The target is a BRCT domain-containing protein from an unclassified Caudoviricetes phage, possibly just one domain of it: MTDVLSTPHIFKGKYIAITGVFELYTRYELQRAIKQLGGRVATVIDKRISFLLAGDDPGRRLVEAQRFGIRIVREDELIHLLGLKGHVSEIKTPDRQDP

The starting binder is a nanobody: QVQLQESGGGLVQAGGSLRLSCAASGSTSSIDAMGWYRQAPGKEREFVAGITRKGIPLYADSVKGRFTISRDNAKNTVYLQMNSLKPEDTAVYYCAVSLVPRTRYERIVNGDMNYWGQGTQVTVSS

Here is the predicted structure of the unmutated complex.
Amino acid sequence: MTDVLSTPHIFKGKYIAITGVFELYTRYELQRAIKQLGGRVATVIDKRISFLLAGDDPGRRLVEAQRFGIRIVREDELIHLLGLKGHVSEIKTPDRQDP
Amino acid sequence: QVQLQESGGGLVQAGGSLRLSCAASGSTSSIDAMGWYRQAPGKEREFVAGITRKGIPLYADSVKGRFTISRDNAKNTVYLQMNSLKPEDTAVYYCAVSLVPRTRYERIVNGDMNYWGQGTQVTVSS
């Protein structure tokens, strides 16, 4: 049993949009992470959105989100939101000795 | 081909600090993520800290707040500043680099890296 005894994640019950390109995560991985944390992925920026996950080159969706007062989450903050509670509870031992 | 050389290990008392360095040489233009891992006697090697090409840091929970990773891309060098050291930090510390463009979170924390150093011993006495 690897369930974490914790308060609900800040994404739980929230609509979250994604824009731009991330170093550490694909869009698919972000969508999965949002759903696993109890959130819903949104494709349209409107007043229901609680968070915009904004990578590099975020385009017009960032401007739209700012106009609605939506909280912008950049990749450095995102790591803390995703990595602290439910992504990696055990670290696998590297065993590769490649040239 | 990439060669990695760690330095900066040693013996230190609990509460002390050490700074590890790892310099990469050879075909370094494709280096993406860099990271530090450690292995204590009788234990499996574990992730300590990683840093993306852009400089976004990652930390294992056990070291967050005490260790700081940084990199100097011009020197192809990654550093690990280790403060508030505890006896449980005693291990061989390994530097590793990935050549995979936009090395993803899972690869870094699982140690799916392309080249590895030979390691440097860190010993923290009580």
């Amino acid at each position: 049993m690897t369930d974490v005894l914790s308060t609900p994640h800040i994404f739980k019950g929230k609509y979250i949009a994604i824009t731009g390109v991330f170093e550490l995560y694909t869009r698919y991985e972000l969508q999965r992470a949002i759903k696993q944390l109890g959130g819903r992925v949104a494709t349209v920026i409107d007043k229901r959105i609680s968070f915009l996950l904004a990578g590099d080159d975020p385009g017009r969706r960032l401007v739209e989100a700012q106009r609605f007062g939506i909280r912008i989450v950049r990749e450095d903050e995102l790591i803390h939101l995703l990595g602290l509670k439910g992504h990696v509870s055990e670290i696998k031992t590297p065993d590769r000795q490649d040239p | 081909q990439v060669q990695l050389q760690e330095s900066g290990g040693g013996l230190v008392q609990a509460g002390g600090s050490l700074r590890l360095s790892c310099a990469a040489s050879g075909s370094t233009s494709s280096i993406d993520a860099m990271g530090w891992y450690r292995q204590a006697p009788g234990k499996e090697r574990e992730f300590v800290a990683g840093i993306t090409r852009k400089g976004i840091p990652l930390y294992a929970d056990s070291v967050k707040g005490r260790f700081t990773i940084s990199r100097d891309n011009a020197k192809n060098t990654v550093y690990l500043q280790m403060n508030s050291l505890k006896p449980e930090d005693t291990a061989v510390y390994y530097c590793a680099v990935s050549l995979v463009p936009r090395t993803r979170y899972e690869r870094i924390v699982n140690g799916d890296m392309n080249y590895w150093g030979q390691g440097t011993q860190v010993t923290v006495s009580s």

The site combines a target loop, Val21 to Thr26, with a helical patch around Glu75 and Ile79 and a tail running from Leu84 to Pro99. The nanobody approaches mainly with its CDR2 and CDR3 loops. Residues are numbered sequentially along each chain, not by an antibody scheme.

All structures and binding effects here are computed; none is measured. Each design is made from the best so far, the parent, and its changes are kept only if it is predicted to bind better.

## Design 1

Is the nanobody predicted to bind worse with arginine 102 changed to glycine and glutamate 106 to alanine, both in CDR3?

Result: Yes, far worse, with no reliable pose. In the parent, Arg102 only grazes target Val21, Phe22 and Glu23, and Glu106 grazes target Val88. Such light contacts do not explain the loss. Glycine may make the loop too flexible, but neither change is tested alone.

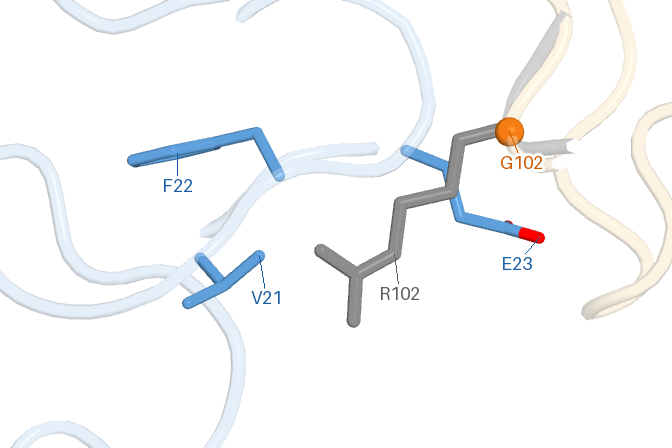
Arginine 102 to glycine, overlaid on the parent's pose near target Val21, Phe22 and Glu23, with the old side chain gray, the new residue orange and the target blue. These views use one predicted model apiece and draw its polar contacts as dashes; the text goes by what most predictions agree on, which may be fewer bonds.

## Design 2

Does changing tyrosine 105 to alanine and aspartate 112 to asparagine, in CDR3, disrupt the modelled association?

Result: Yes, it is disrupted. Ala105 keeps tyrosine's backbone hydrogen bond to target Leu24 and still packs there, but neutral Asn112 loses the salt bridge to target Arg96. The binder shifts, and its Arg104 loses hydrogen bonds to the backbone of target Phe22 and Glu23. New contacts with target Leu84 and His87 apparently fail to compensate.

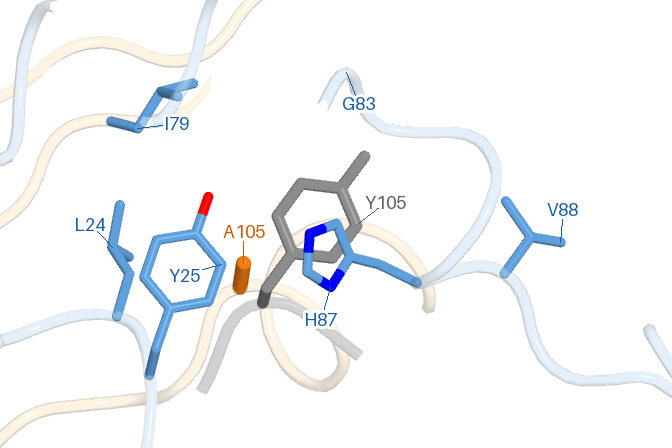
Tyrosine 105 to alanine, near target Leu24, Tyr25 and His87.

## Design 3

Would changing arginine 53 to proline in CDR2, with tyrosine 105 to threonine, hurt how the binder sticks?

Result: Yes, it is predicted to hurt badly. Position 53 only brushes target Glu23, before and after. Thr105 loses both the backbone bond to target Leu24 and the packing on Leu24 and Tyr25, and the pose moves. A small polar residue may suit this greasy spot poorly, though proline could also distort CDR2.

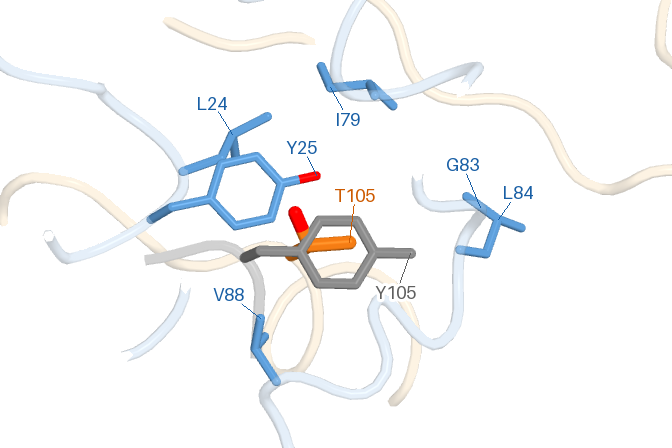
Tyrosine 105 to threonine, near target Leu24, Tyr25 and Leu84.

## Design 4

What happens to affinity when isoleucine 56 in CDR2 goes to alanine and tyrosine 105 to threonine?

Result: Predicted affinity falls sharply, and no dependable pose emerges. The parent's Ile56 rests against target Glu75, and its Tyr105 against target Leu24 and Tyr25. Shrinking both probably removes support from two loops at once.

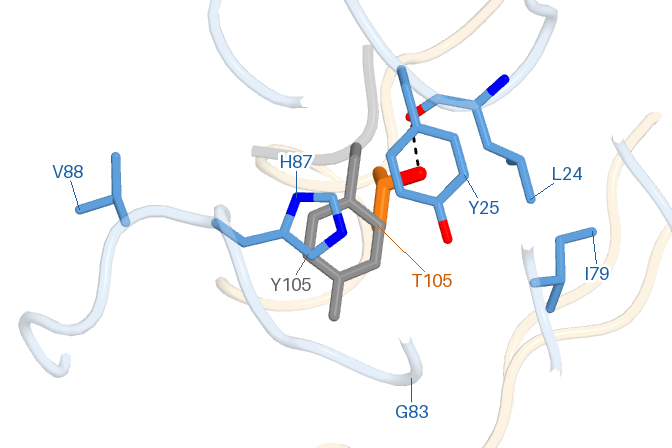
Tyrosine 105 to threonine, with target Leu24, Tyr25 and Ile79.

## Design 5

Would changing arginine 53 to glycine and tyrosine 105 to tryptophan tighten or loosen the grip?

Result: It is expected to loosen it greatly, and the model cannot place the binder confidently. Tryptophan may be too bulky for tyrosine's place against target Leu24 and Tyr25. Alternatively, although Arg53 hardly meets target Glu23, glycine there may unsettle CDR2.

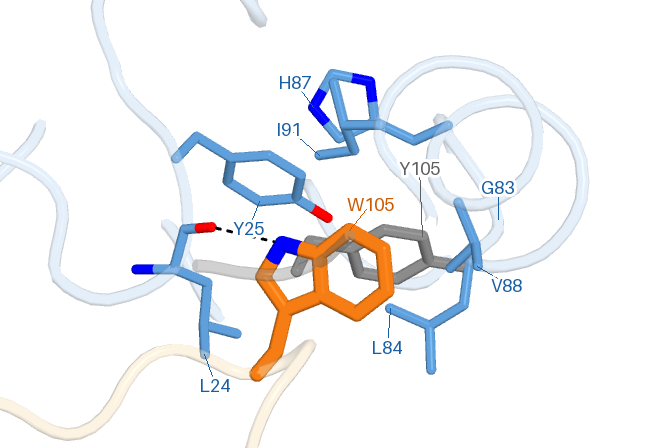
Tyrosine 105 to tryptophan, near target Leu24, Tyr25, Leu84 and His87.

## Design 6

Is changing threonine 52 to isoleucine in CDR2, with glycine 111 to glutamine in CDR3, an improvement on the parent?

Result: No, the prediction is a long step backward, without a trustworthy pose. Thr52 hydrogen-bonds to target Glu23 and packs on Glu23 and Leu24; isoleucine lacks the hydroxyl for such a bond. Gly111 has no steady target contact, but replacing it could alter the loop's shape.

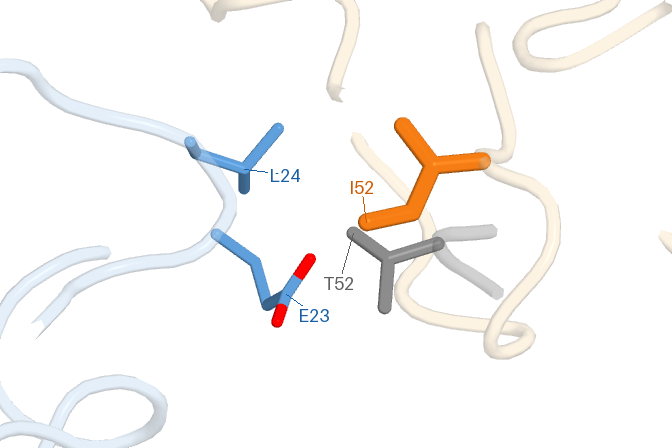
Threonine 52 to isoleucine, beside target Glu23 and Leu24.

## Design 7

Is binding worse than the parent's with proline 57 changed to threonine in CDR2 and tyrosine 105 to phenylalanine?

Result: Yes, it is predicted to be worse. Phe105 keeps tyrosine's contacts and adds target Leu84 and His87, while position 57 still only skims target Ile79. However, the binder shifts, and its Lys54 loses a backbone hydrogen bond to target Glu23. Removing proline's rigidity may cost more than the added packing gains.

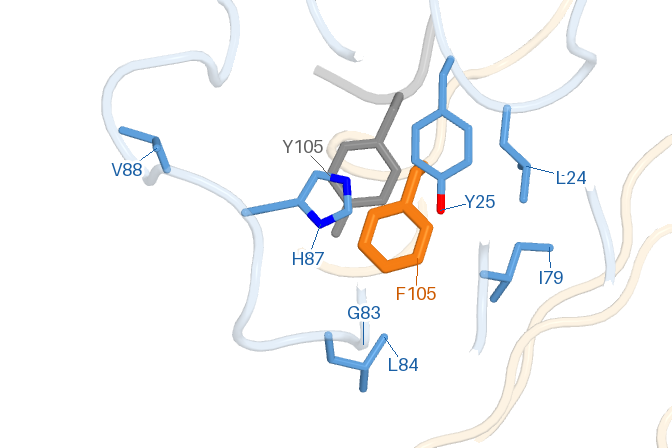
Tyrosine 105 to phenylalanine, among target Leu24, Tyr25, Leu84 and His87.

## Design 8

Does changing valine 109 to leucine, in CDR3, disrupt association?

Result: Yes, the computed association is weaker. Leucine packs on target Val88, which valine scarcely reaches, and binder Arg102 gains packing on target Val21 and Glu23. But the pose shifts, bringing binder Asp32 close to target Glu23. Repulsion between those two acids may outweigh the gains.

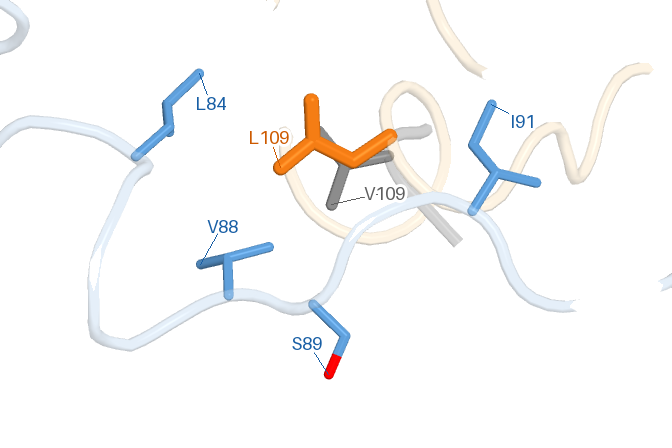
Valine 109 to leucine, near target Leu84 and Val88.

## Design 9

Would changing tyrosine 105 to isoleucine hurt how the binder sticks?

Result: No, it is predicted to help, and this design becomes the parent. Ile105 keeps the backbone bond to target Leu24 and the packing on Leu24 and Tyr25, and adds target Leu84 and His87. As the pose adjusts, binder Phe47 and Val109 also settle against target Leu84.

A compact, branched hydrocarbon seems to fit this largely nonpolar patch well. Phenylalanine reaches the same residues in design 7, so the difference may lie in shape or in that design's second change.

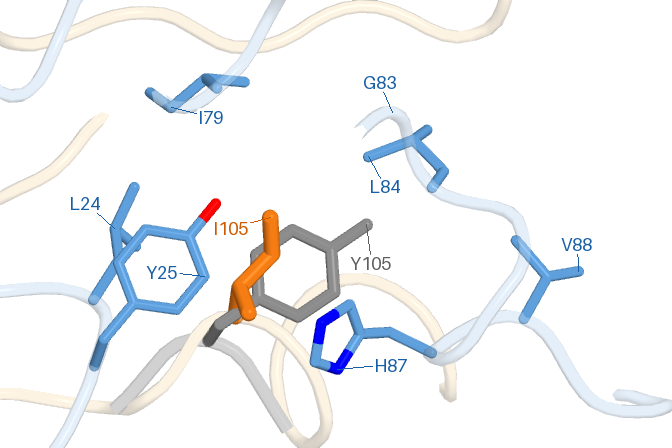
Tyrosine 105 to isoleucine, among target Leu24, Tyr25, Leu84 and His87.

## Design 10

How does affinity respond to changing glutamate 106 to arginine and valine 109 to leucine?

Result: Predicted affinity increases, and both changes join Ile105 in the new parent. Glu106 sits near target Glu29, an unfavorable pairing of like charges; arginine removes it and packs on target Ile91. Leu109 packs only on target Leu84, where valine also meets His87 and Val88. The binder shifts, and its Arg102 now leans on target Glu23.

Relief of repulsion is a plausible cause, but the changes come together. Leucine's setback in design 8 is on a different parent and cannot settle its role here.

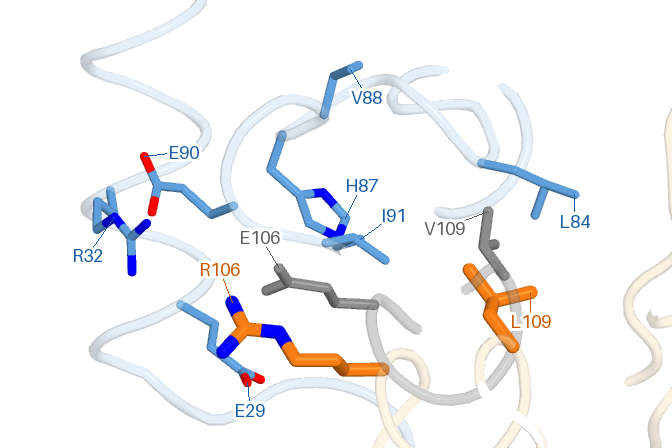
Glutamate 106 to arginine and valine 109 to leucine, near target Glu29, Leu84 and Ile91.

## Design 11

Would changing lysine 54 to asparagine and isoleucine 56 to aspartate, in CDR2, tighten or loosen the grip?

Result: It is predicted to loosen it severely, leaving no credible pose. Asparagine cannot keep Lys54's salt bridge to the target's Asp56. The binder's Ile56 lies against target Glu75 and Asp76, so an aspartate there would face two acids and probably be repelled.

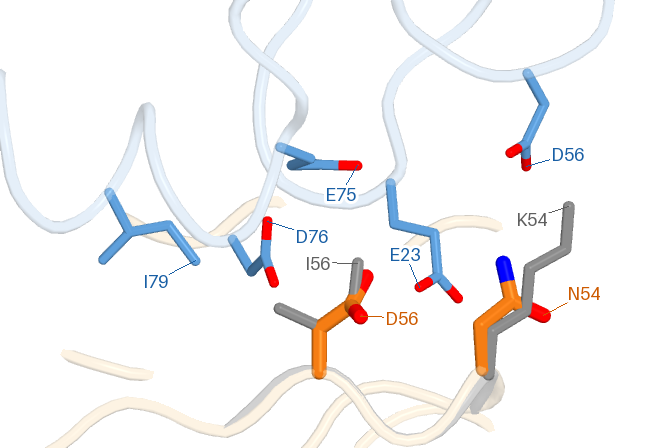
Lysine 54 to asparagine and isoleucine 56 to aspartate, overlaid on the parent's pose near target Glu23, Asp56, Glu75 and Asp76.

## Design 12

Does changing proline 57 to glycine and isoleucine 105 to threonine improve on the parent?

Result: No, modelled binding is much worse. Thr105 keeps the backbone bond and adds another hydrogen bond to target Leu24's backbone, but stops packing on Leu24 and Tyr25. In the shifted pose, binder Arg104 loses its bond to target Tyr25 and its packing on Thr26. The extra bond seems a poor trade, although Gly57, still only brushing target Ile79, may also slacken CDR2.

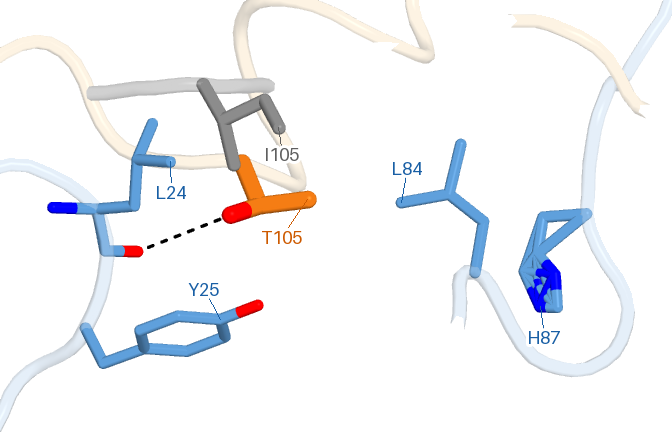
Isoleucine 105 to threonine, beside target Leu24 and Tyr25.

## Design 13

Is the binder worse with arginine 53 changed to glycine and isoleucine 105 to alanine?

Result: Yes, far worse by prediction, with no convincing pose. In this parent, Arg53 makes a backbone hydrogen bond to target Glu23, which a more flexible glycine might not hold. Alanine also offers less surface than isoleucine to target Leu24 and Tyr25. Either could be responsible.

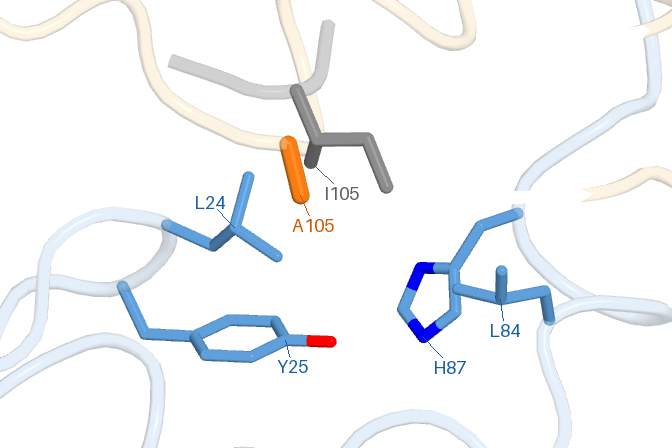
Isoleucine 105 to alanine, near target Leu24, Tyr25, Leu84 and His87.

## Design 14

Does changing threonine 52 to arginine disrupt association?

Result: Yes, predicted association is badly disrupted, and the pose becomes uncertain. A positive charge beside target Glu23 sounds attractive, but Thr52 already bonds to that residue while nestling against target Leu24. Together with design 6, this suggests a tight space suited to a small hydroxyl-bearing side chain.

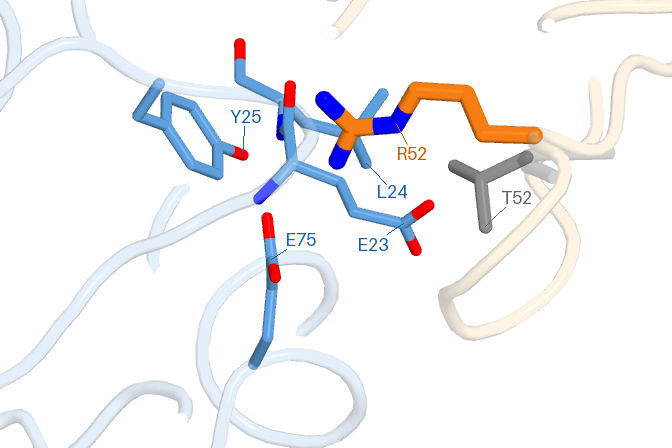
Threonine 52 to arginine, overlaid on the parent's pose near target Glu23, Leu24 and Glu75.

## Design 15

Would changing arginine 106 to threonine and leucine 109 to phenylalanine hurt how the binder sticks?

Result: Yes, it is expected to hurt a great deal, and no firm pose is found. Threonine may be too short to replace Arg106 against target Ile91, and a rigid ring may not fit where Leu109 meets target Leu84. The two effects cannot be separated.

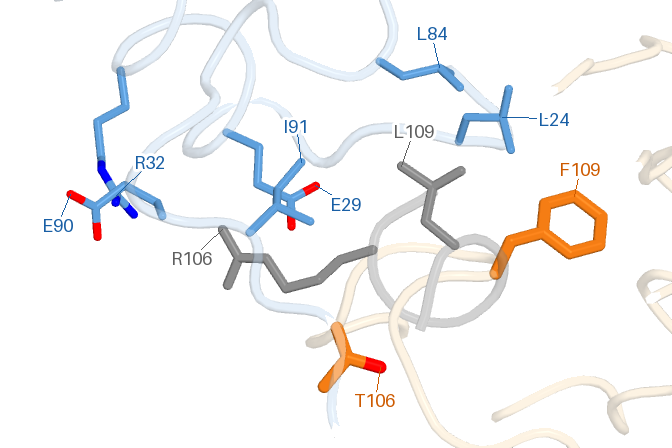
Arginine 106 to threonine and leucine 109 to phenylalanine, overlaid on the parent's pose near target Glu29, Leu84 and Ile91.

## Design 16

What does changing arginine 104 to serine, in CDR3, do to affinity?

Result: Computed affinity drops steeply. Arg104 hydrogen-bonds to the backbone of target Phe22, Glu23 and Tyr25, and packs along Leu24, Tyr25 and Thr26. Serine merely grazes Leu24, and the binder shifts. Arginine's reach and multiple hydrogen-bond donors appear to anchor this target loop.

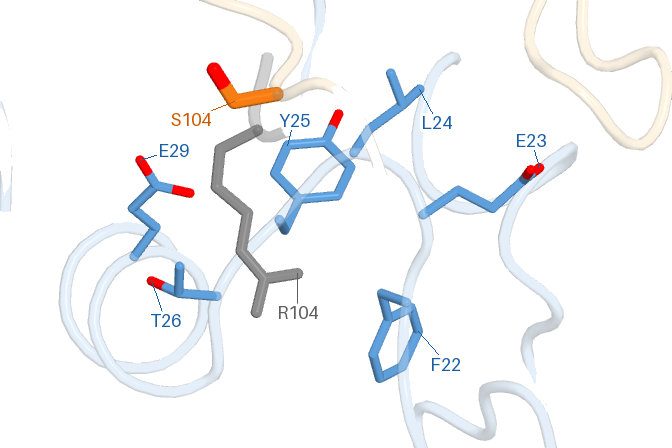
Arginine 104 to serine, beside the target loop from Phe22 to Thr26.

## Design 17

Would changing arginine 104 to isoleucine tighten or loosen the grip?

Result: It is predicted to loosen it, though less than serine does. Ile104 still packs on target Leu24, and binder Leu58 and Leu109 gain contacts with target Ile79 and Val88, respectively. All of arginine's hydrogen bonds are gone, however, and nonpolar packing seems only a partial substitute.

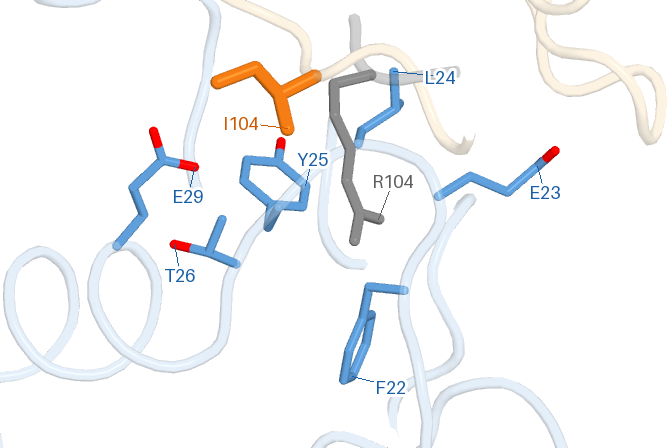
Arginine 104 to isoleucine, near target Phe22, Glu23, Leu24 and Tyr25.

## Design 18

Is changing lysine 54 to serine, with isoleucine 108 to leucine in CDR3, an improvement?

Result: Yes, predicted binding improves, and both changes are carried forward. Ser54 gives up the salt bridge to target Asp56, but keeps the backbone bond to target Glu23 and adds a second hydrogen bond to it. Position 108 only skims target Leu24 either way. Binder Leu58 leaves Leu24, while framework Tyr94 and Trp116 gain packing on target Pro99 and Asp98.

Serine's hydroxyl may suit the Glu23 carboxylate, but neither change can take sole credit. The salt bridge, at least, looks dispensable.

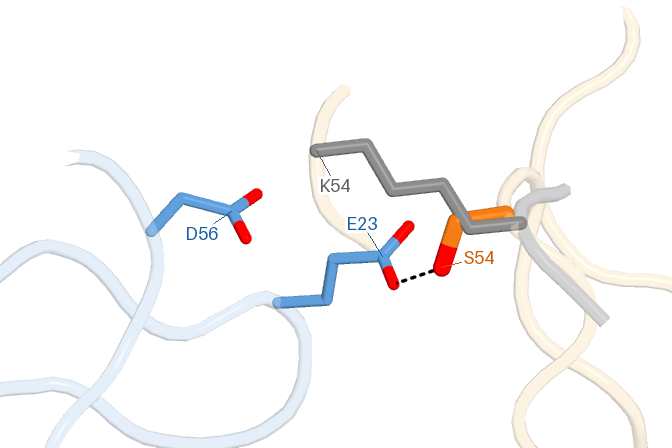
Lysine 54 to serine, with target Glu23 and Asp56.

## Design 19

Is binding worse with serine 54 changed to histidine?

Result: Yes, it is predicted to be worse, so serine stays. His54 keeps both hydrogen bonds to target Glu23 and also packs against it, while binder Arg102 loses its own packing there. The ring may crowd that spot, though the contacts do not clearly explain the decline.

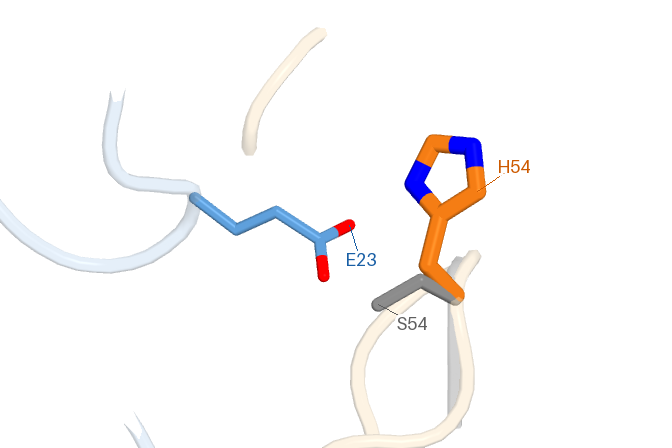
Serine 54 to histidine, beside target Glu23.

## What the target wants

The best binder is design 18, predicted to bind far better than the start and modelled with a confident interface: QVQLQESGGGLVQAGGSLRLSCAASGSTSSIDAMGWYRQAPGKEREFVAGITRSGIPLYADSVKGRFTISRDNAKNTVYLQMNSLKPEDTAVYYCAVSLVPRTRIRRLLNGDMNYWGQGTQVTVSS

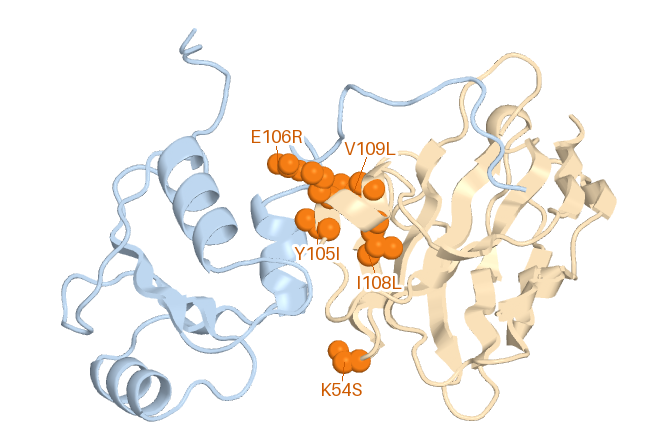
The final complex, target pale blue and binder pale orange, with side chains that differ from the start as orange spheres.

The predictions favor a firm hold on the target loop from Phe22 to Thr26. Binder position 104 wants arginine, to hydrogen-bond with that loop's backbone. Position 105 does best with isoleucine, which pairs its backbone with target Leu24 and packs on Leu24, Tyr25 and His87. In CDR2, the small hydroxyl-bearing Thr52 and Ser54 suit target Glu23.

Around this core, the best design sets binder Ile56 against target Glu75 and Asp76, Arg102 against Val21 and Glu23, and Leu109 against Leu84, His87 and Val88. Binder Asn110 bonds to the backbone of target Ser89, and framework Tyr94 and Trp116 meet the target's tip. Arg106 and Leu108 are retained, with their individual contributions unknown.

The predictions argue against larger side chains at binder positions 52 and 54, and against replacing Arg104. More tentatively, they disfavor acids near target Glu23, Glu29, Glu75 and Asp76, and small or very bulky residues at 105. Replacing binder Arg53 or Pro57, or introducing glycine into the loops, also accompanies weaker predicted binding, though always alongside another change.